Side-chain requirements of a minibinder against a bacterial protein-tyrosine-phosphatase

The site on this bacterial protein-tyrosine-phosphatase posed a problem of mixed chemistry. Tryptophans, prolines and aliphatic side chains lay among aspartates and arginines, so a binder had to cover nonpolar surface while leaving the charged groups either solvated or paired.

The target sequence was: MAAPGFVDVHAHVVPSGDDGAASIEHALELCRIAVDAGTRVLFATPHAHAPWDRYPLTPARRRTYDDAFPVVRDAVAAWGLELRRGFEVFPTVLDHDVDPRDYRLDGTDAVLLEFPGWWLDYPDPIPMLVEAGRRAEAAGLVPVLAHPERCPAVSDDPSIVRPLAERGWHLCLNAPSLLGDHGGTSEKAAWQLLEDGVVTIAASDAHGLERPPRLDLAFRAVERRYGREAAVPLFDGSVLPWADRGAATVVV

The starting design, a two-helix minibinder of 66 residues, was: SIRYTEEDERAIAEYRRAIRRARRLLERAEDPALRRRLLREAREVEFGYLRANREKIRAFVREELA

Predicted structure:
């Protein structure tokens, strides 16, 4: 049975001065892996800030990303890959002076928020994330919460995320977590969250060849466990609040 | 916003000191066995804090998203 066209909402595949792709050449290499694995839409989501004041989105970093993005986009379009802009937004970025719409997954009313994980200089990541999610909502956006399975608060008590899902926020697993590539704690949490019915999206969180932008292996693992009908919506982008696909659908 | 007591603020400060110390040691450690031990110890600090504050965290989430 053929896989759906994958939509990957989380990948560091365009040069931006973060820990992802370092050059146009590396970006093209990663994007080819995505295409070969069945990805049709790929969001390039460099870090907008991270713990310990890493990767602030300075004007210079923003310019690097803005210059590289169209070069990569135009090159990979010939391969049938639609590259879109976005950011992986650390929650503290969405303060009172910031318009969250400037950070959205392009063409959607969604914003990708990093679920704070390990090694934080602040021990209580959930309040930080909730405040950012509420600011995104106030701007008319739906939060997409990146890799909750990598947060110790979630590993310790997976039920803490249920109110987030009930609010209509998307929980987005890292595909590598389902495959054990982020370790046993994250793997166990990822599968538990799927079993609990609170996950709506899976994404690669690609950074390089050691964590490539592929969704096919995780798709097959979920399909094997829960069947195709359960697996497809996690990987095909159908749950996203698309803004540029708003034409009325004609039923035949 | 988050409501912290003076006791909570002391616990947060202790957490920050422990994690900063662990990070500094890890940055200097080259031996793989030492690095694994330091990572394990840092994780125990984080899980220790979370277990001690589990109900406070759950209450915050319920209240904010009610």
């Amino acid at each position: 049975m053929a896989a759906p066209g994958f939509v990957d909402v989380h990948a560091h595949v365009v040069p931006s001065g973060d820990d992802g792709a370092a050059s146009i050449e590396h970006a093209l290499e990663l994007c080819r892996i995505a295409v070969d694995a069945g990805t049709r839409v790929l969001f390039a989501t460099p870090h907008a800030h991270a713990p310990w004041d890493r990767y602030p989105l300075t004007p210079a970093r923003r310019r690097t990303y803005d210059d590289a993005f169209p070069v990569v986009r135009d090159a990979v379009a010939a391969w049938g890959l639609e590259l879109r802009r976005g950011f992986e937004v650390f929650p503290t970025v969405l303060d009172h002076d910031v318009d969250p719409r400037d950070y959205r997954l392009d063409g959607t009313d969604a914003v990708l928020l990093e679920f704070p994980g390990w090694w934080l200089d602040y021990p209580d990541p959930i309040p930080m994330l909730v405040e950012a999610g509420r600011r995104a909502e106030a701007a008319g956006l739906v939060p997409v919460l990146a890799h909750p399975e990598r947060c110790p608060a979630v590993s310790d008590d997976p039920s803490i995320v249920r109110p987030l899902a009930e609010r209509g926020w998307h929980l987005c697993l890292n595909a590598p977590s389902l495959l054990g590539d982020h370790g046993g704690t994250s793997e166990k949490a990822a599968w538990q969250l799927l079993e609990d019915g609170v996950v709506t999206i899976a994404a690669s969180d690609a950074h390089g060849l050691e964590r490539p932008p592929r969704l096919d292996l995780a798709f097959r693992a979920v399909e094997r466990r829960y069947g195709r009908e359960a697996a497809v919506p996690l990987f095909d982008g159908s749950v996203l609040p698309w803004a540029d696909r708003g034409a009325a659908t004609v039923v035949v | 916003s988050i409501r912290y007591t003076e006791e909570d603020e002391r616990a947060i400060a202790e957490y920050r000191r422990a994690i900063r110390r662990a990070r500094r040691l890890l940055e200097r450690a080259e031996d793989p066995a030492l690095r694994r031990r330091l990572l394990r110890e840092a994780r125990e600090v984080e899980f220790g804090y979370l277990r001690a504050n589990r109900e406070k965290i759950r209450a915050f989430v319920r209240e904010e998203l009610a």

All structures, and all gains, losses and ties in binding, were estimated by computation rather than measured. Each mutant was made from, and compared with, the best binder so far, termed the reference, which was initially the starting design.

1. With phenylalanine 47 to proline, leucine 50 to histidine and phenylalanine 60 to tryptophan, the binder was predicted to hold the target less firmly. In the reference, Phe47 and Leu50 had both met target Pro152, and Phe60 had covered target Pro127 and Val130. The mutant could not be placed reliably. Proline may have disrupted the second helix, although its effect was not isolated.

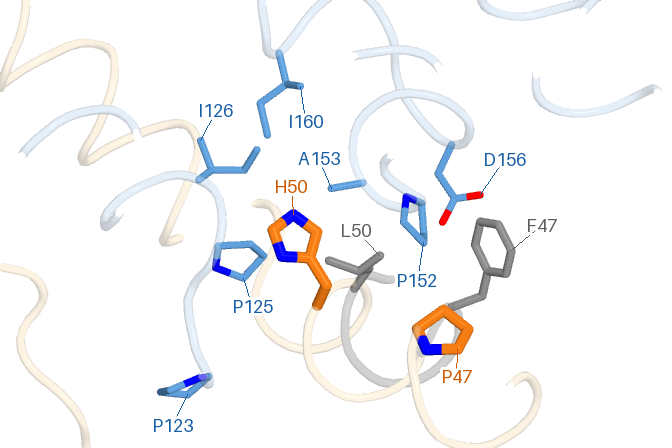
Leucine 50 to histidine and phenylalanine 47 to proline near target Pro152, Ala153 and Asp156, with old side chains gray, new ones orange and target residues blue. These views use one predicted model apiece and draw its polar contacts as dashes; the text goes by what most predictions agree on, which may be fewer bonds.

2. The modelled grip of the mutant combining isoleucine 19 to threonine, leucine 39 to glutamate and arginine 43 to glutamate was looser than before. The original side chains had rested against target Trp52, Trp119 and Trp118, respectively. No dependable structure emerged, but threonine and glutamate plausibly made poorer partners for these loop tryptophans.

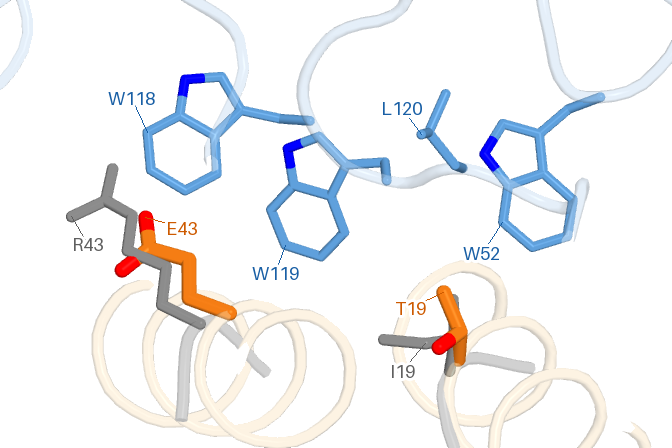
Isoleucine 19 to threonine and arginine 43 to glutamate, with target Trp52, Trp118 and Trp119.

3. Introduced into the binder, arginine 51 to methionine lowered the predicted affinity. Arg51, on the second helix, had formed a salt bridge with target Asp156. A neutral thioether could not replace that charge pairing, a likely cause of the loss, though the new contacts remained uncertain.

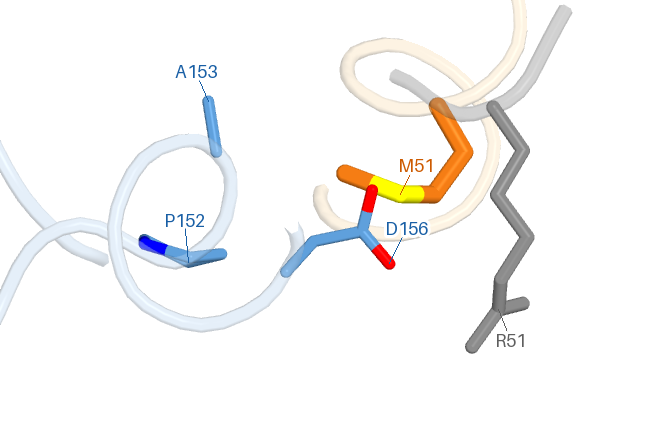
Arginine 51 to methionine, with target Pro152, Ala153 and Asp156.

4. Once glutamate 46 to leucine, phenylalanine 47 to arginine and alanine 66 to arginine were introduced, the design became a weaker binder in the model. Glu46 had hydrogen-bonded to the backbone of target Trp119 and, like Phe47, lain against target Trp118, whereas Ala66 only grazed target Arg167. Leucine offered no side-chain hydrogen bond, but without a trustworthy complex this was only one possible cause.

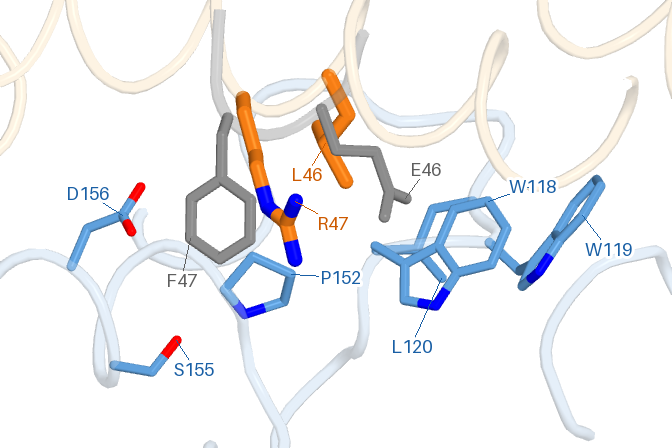
Glutamate 46 to leucine and phenylalanine 47 to arginine, with target Trp118, Trp119 and Pro152.

5. In the screen, serine 1 to arginine, tyrosine 4 to leucine and phenylalanine 47 to arginine were together predicted to weaken binding. In the binder's opening loop, Ser1 had brushed target Glu131 and Tyr4 had hydrogen-bonded to target Asp124. The new geometry was unresolved, but losing that bond, or the Phe47 ring beside target Trp118, may have contributed.

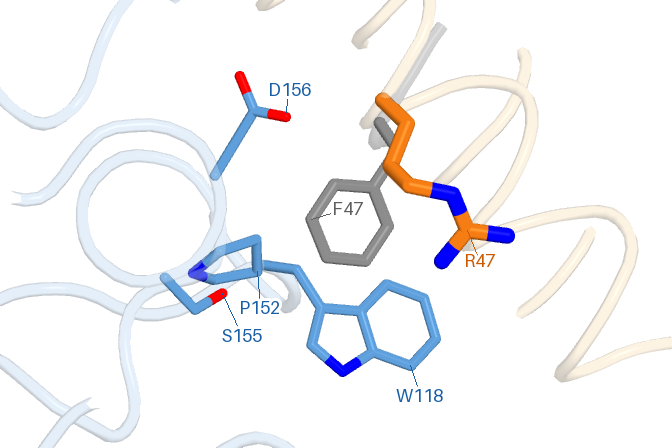
Phenylalanine 47 to arginine, with target Trp118, Pro152 and Asp156.

6. With glutamate 64 to lysine and leucine 65 to methionine, the binder was expected to hold the target about as firmly. Lys64 added a salt bridge to target Glu131. Met65 stayed against target Pro163, Leu164, Arg167 and Trp169 and gained a backbone hydrogen bond to Arg167, but lost target Val130 and Arg134. These changes may have cancelled, and neither edit was kept.

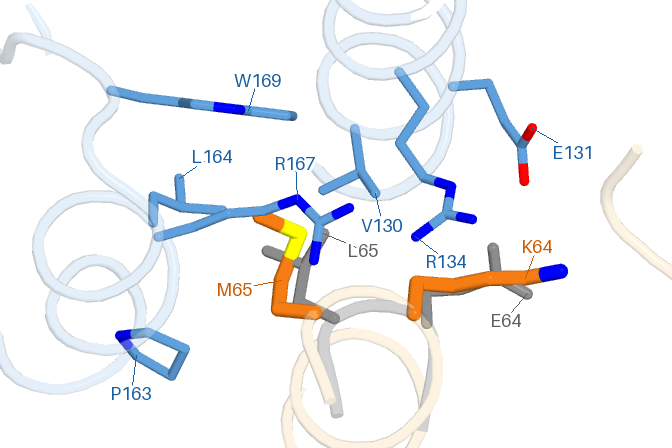
Leucine 65 to methionine and glutamate 64 to lysine, with target Glu131, Arg134 and Arg167.

7. The mutant bearing isoleucine 2 to arginine, arginine 16 to histidine and glutamate 46 to alanine had a looser computed grip. Ile2 had touched target Pro127, while Arg16 and Glu46 had hydrogen-bonded to the target backbone at Asp121 and Trp119. The shorter histidine and alanine perhaps left that loop unanchored, although no reliable model showed this.

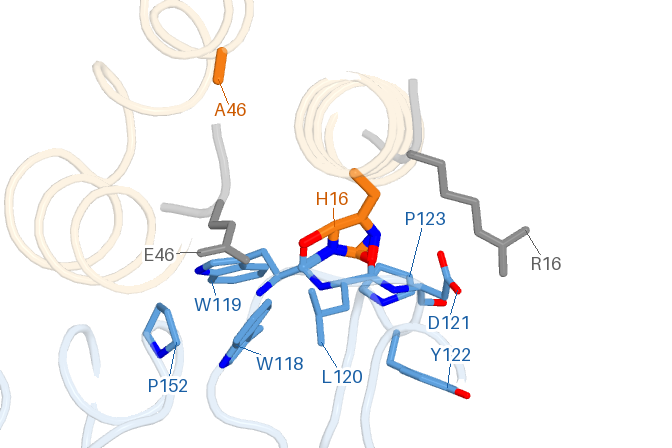
Arginine 16 to histidine and glutamate 46 to alanine, with target Trp118, Trp119 and Asp121.

8. Introduced alone, leucine 65 to tyrosine compromised the predicted affinity. Leu65, at the end of the second helix, had occupied a target patch comprising Val130, Arg134, Pro163, Leu164, Arg167 and Trp169. The mutant's placement was uncertain, and either the ring's bulk or the cost of burying a hydroxyl could have been responsible.

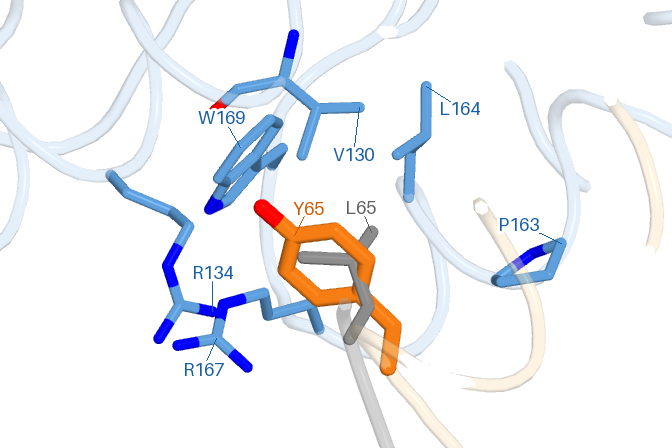
Leucine 65 to tyrosine, with target Val130, Pro163, Leu164 and Trp169.

9. Once leucine 39 to isoleucine, tyrosine 49 to phenylalanine and leucine 65 to phenylalanine were introduced, the design became a tighter binder by prediction, and the new reference. Ile39 and Phe49 retained target Trp119 and Pro123, respectively, and Phe65 kept the leucine's target partners except Arg134. Elsewhere, binder Phe60 gained target Ile126, and binder Arg51 lost its salt bridge, which was apparently dispensable here. No edit could be credited separately, but the tolerance of phenylalanine suggested that the hydroxyl had been the liability of Tyr65.

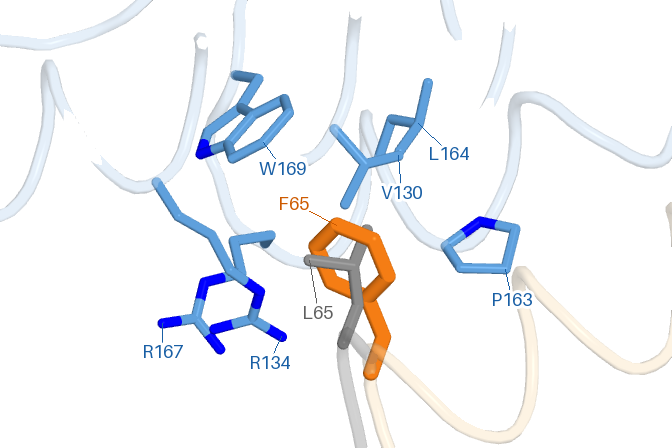
Leucine 65 to phenylalanine, with target Val130, Pro163, Leu164 and Trp169.

10. Alanine 22 to serine, arginine 54 to histidine and valine 61 to leucine were jointly predicted to weaken binding. Ala22 had scarcely reached target Trp119, Arg54 had paired with target Asp156, and Val61 had met target Pro163. No credible arrangement was obtained, but histidine, short and mostly neutral, was unlikely to preserve the salt bridge.

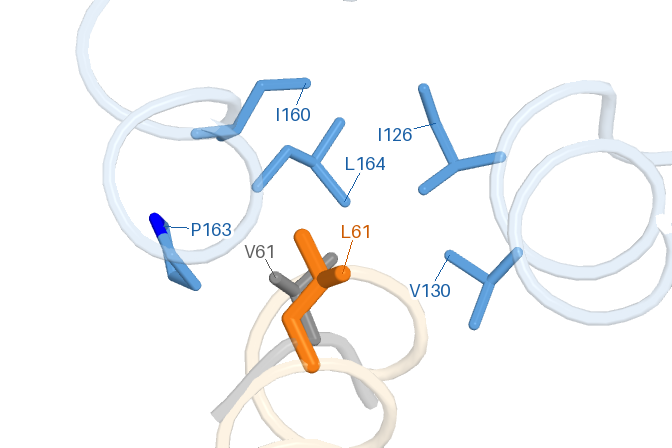
Valine 61 to leucine, with target Ile126, Ile160 and Pro163.

11. With tyrosine 15 to isoleucine, arginine 43 to valine and phenylalanine 65 to tyrosine, the binder was computed to hold the target far less firmly. Tyr15 had lain on target Tyr122 and Pro123, Arg43 on target Trp118, and Phe65 in the patch around target Leu164. The new contacts could not be established. A hydroxyl at position 65 may have compounded the cost of placing β-branched residues in both helices.

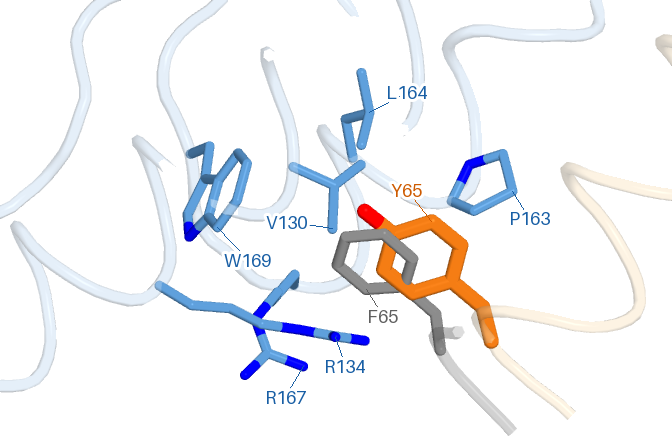
Phenylalanine 65 to tyrosine, with target Val130, Leu164 and Arg167.

12. The predicted grip of the mutant with arginine 43 to valine, glutamate 46 to tryptophan and phenylalanine 65 to isoleucine was looser than that of the reference. Arg43 and Glu46 had both adjoined target Trp118, and Phe65 had covered target Pro163 and its neighbours. Altered shapes could have spoiled either region, and the structure was too uncertain to say which.

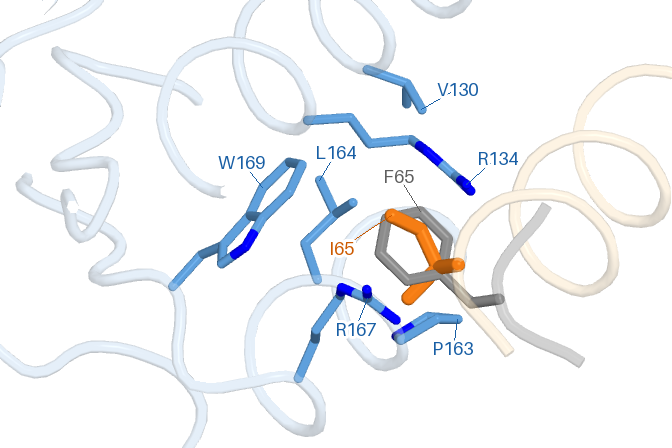
Phenylalanine 65 to isoleucine, with target Val130, Pro163 and Trp169.

13. Introduced into the binder, phenylalanine 47 to glutamine left the computed affinity roughly conserved, and was not carried forward. The ring had contacted target Trp118, Pro152 and Asp156, whereas Gln47 found no lasting partner. Those contacts therefore seemed to contribute little, which cautioned against blaming earlier losses simply on removal of this ring.

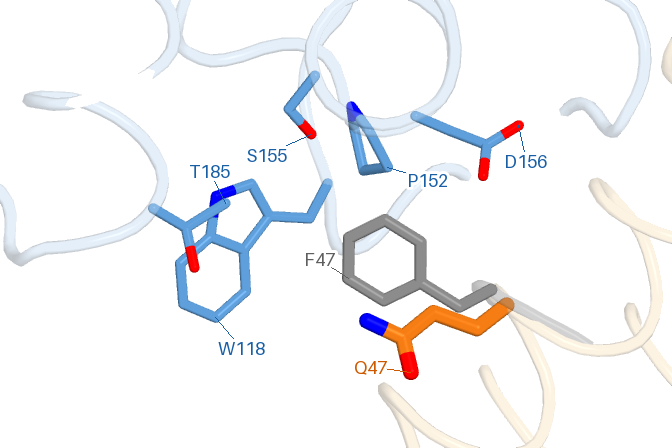
Phenylalanine 47 to glutamine, with target Trp118, Pro152 and Asp156.

14. Once leucine 50 to valine was introduced, the design became a far tighter binder in the model and replaced the reference. Val50, midway along the second helix, kept target Pro152 and Ala153 and added Asp156, which binder Phe47 ceased to touch. The shorter side chain may have seated better against the target helix, but so modest a change in contacts did not explain so large a gain.

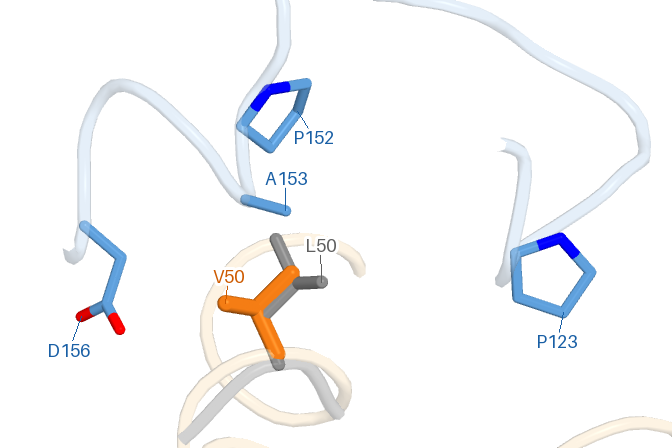
Leucine 50 to valine, with target Pro152, Ala153 and Asp156.

15. In the screen, arginine 54 to asparagine was predicted to weaken binding. The salt bridge to target Asp156 became a hydrogen bond, and new contacts from binder Ile57 and Arg58 to target Ile126 and Ile160 did not compensate. This acidic part of the target appeared to prefer a long, positive side chain to a neutral amide.

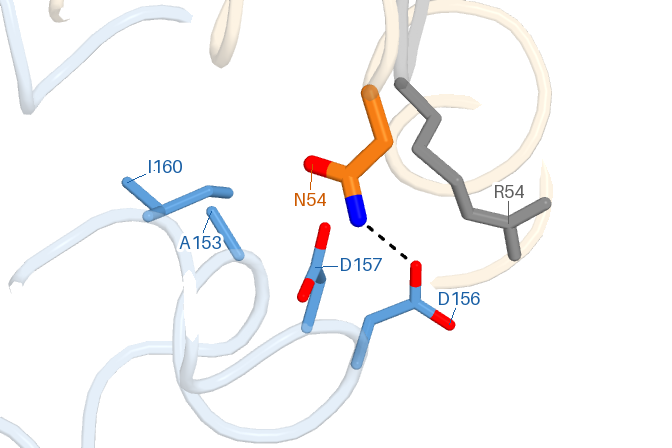
Arginine 54 to asparagine, with target Asp156, Asp157 and Ile160.

16. With valine 50 to tyrosine and valine 61 to methionine, the binder was predicted to hold the target more firmly, and both edits entered the reference. Tyr50 retained target Pro152 and Ala153, left Asp156 and reached Pro123 and Pro125, whose rings suited aromatic packing. Met61 extended the valine's contact with target Pro163 to Ile126 and Leu164. Broader nonpolar coverage probably helped, although the share of each edit was unknown.

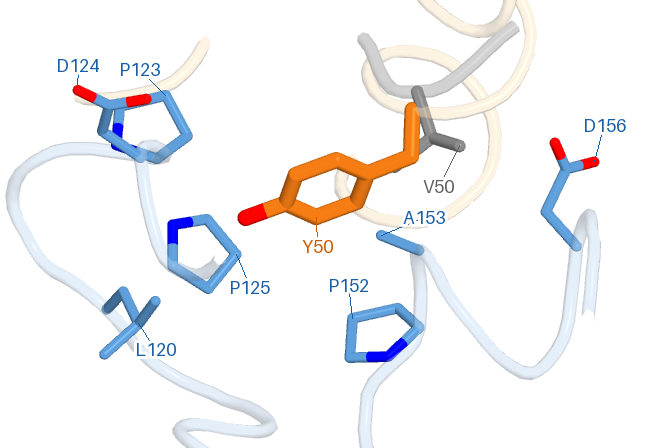
Valine 50 to tyrosine, with target Pro123, Pro125, Pro152 and Ala153.

17. The isoleucine 2 to valine mutant had a looser modelled grip than the reference. Val2 still touched target Pro127, while binder Phe47 exchanged target Pro152 for Asp156. Being a carbon smaller, valine may have covered the proline less fully, but the contacts offered no clear explanation.

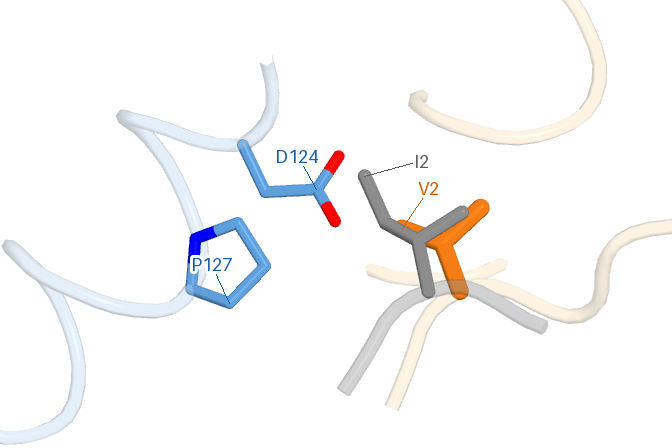
Isoleucine 2 to valine, with target Asp124 and Pro127.

18. Introduced together, glutamate 46 to aspartate, phenylalanine 49 to leucine and arginine 54 to histidine severely compromised the predicted affinity. Asp46 preserved the bond to the backbone of target Trp119, and Leu49 remained on target Pro123. His54 hydrogen-bonded to target Asp157 but lacked the salt bridge to Asp156, which binder Arg51 took up. Binder Ala22, Ile57 and Phe60 also lost target Trp119, Ile160 and Ile126, respectively. Removal of Arg54 and looser packing may both have contributed.

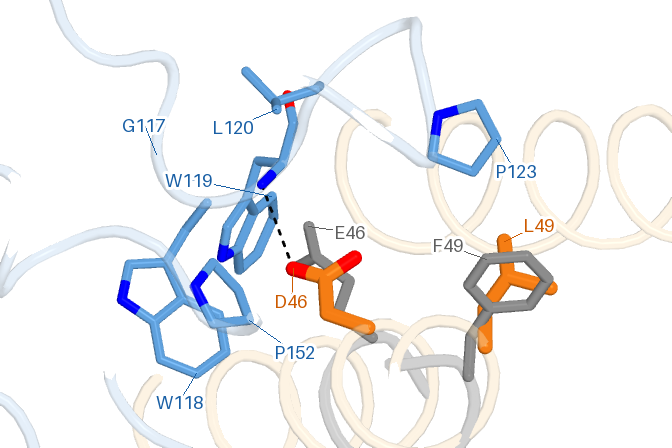
Glutamate 46 to aspartate and phenylalanine 49 to leucine, with target Trp118, Trp119 and Pro123.

Mutant 16 was the best design overall and was predicted to bind far better than the start, from which it differed by Ile39, Phe49, Tyr50, Met61 and Phe65.

Its sequence was: SIRYTEEDERAIAEYRRAIRRARRLLERAEDPALRRRLIREAREVEFGFYRANREKIRAFMREEFA

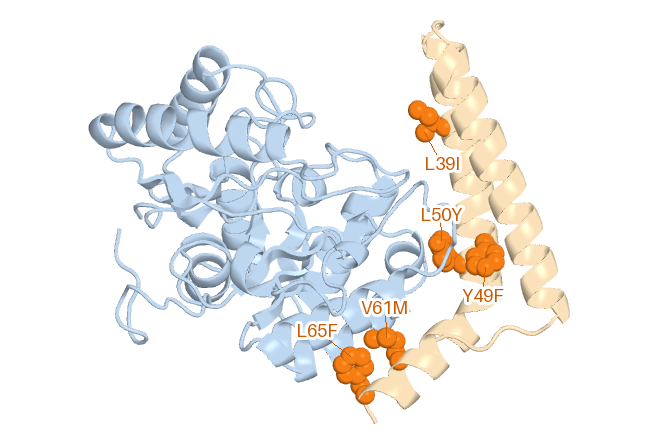
The final complex, with the target pale blue, the binder pale orange and side chains that differ from the start as orange spheres.

The predictions favored a binder that spread nonpolar surface over the target's loops and helices. In the best design, binder Ile19, Arg23, Ile39 and Arg43 helped cover target Trp52, Trp118 and Trp119, while binder Tyr15, Phe49 and Tyr50 surrounded target Pro123. Binder Phe60, Met61 and Phe65 covered the helical surface around target Ile126, Val130 and Pro163. Polar anchors ran from binder Arg16, Arg54 and Arg58 to target Asp121, Asp156 and Asp157, respectively, and from binder Glu46 to the backbone of target Trp119.

Single edits gave the clearest predicted preferences in the binder: arginine over asparagine at 54, isoleucine over valine at 2, and valine over leucine at 50. Small size was not the rule at 50, since tyrosine was favored when accompanied by Met61. Ile39, Phe49 and Phe65 were supported only as a group, and position 47 tolerated glutamine. The predictions argued against tyrosine at 65 and, in the starting design, methionine at 51. They also discouraged replacing Arg43 or Glu46, though only on the evidence of combined edits.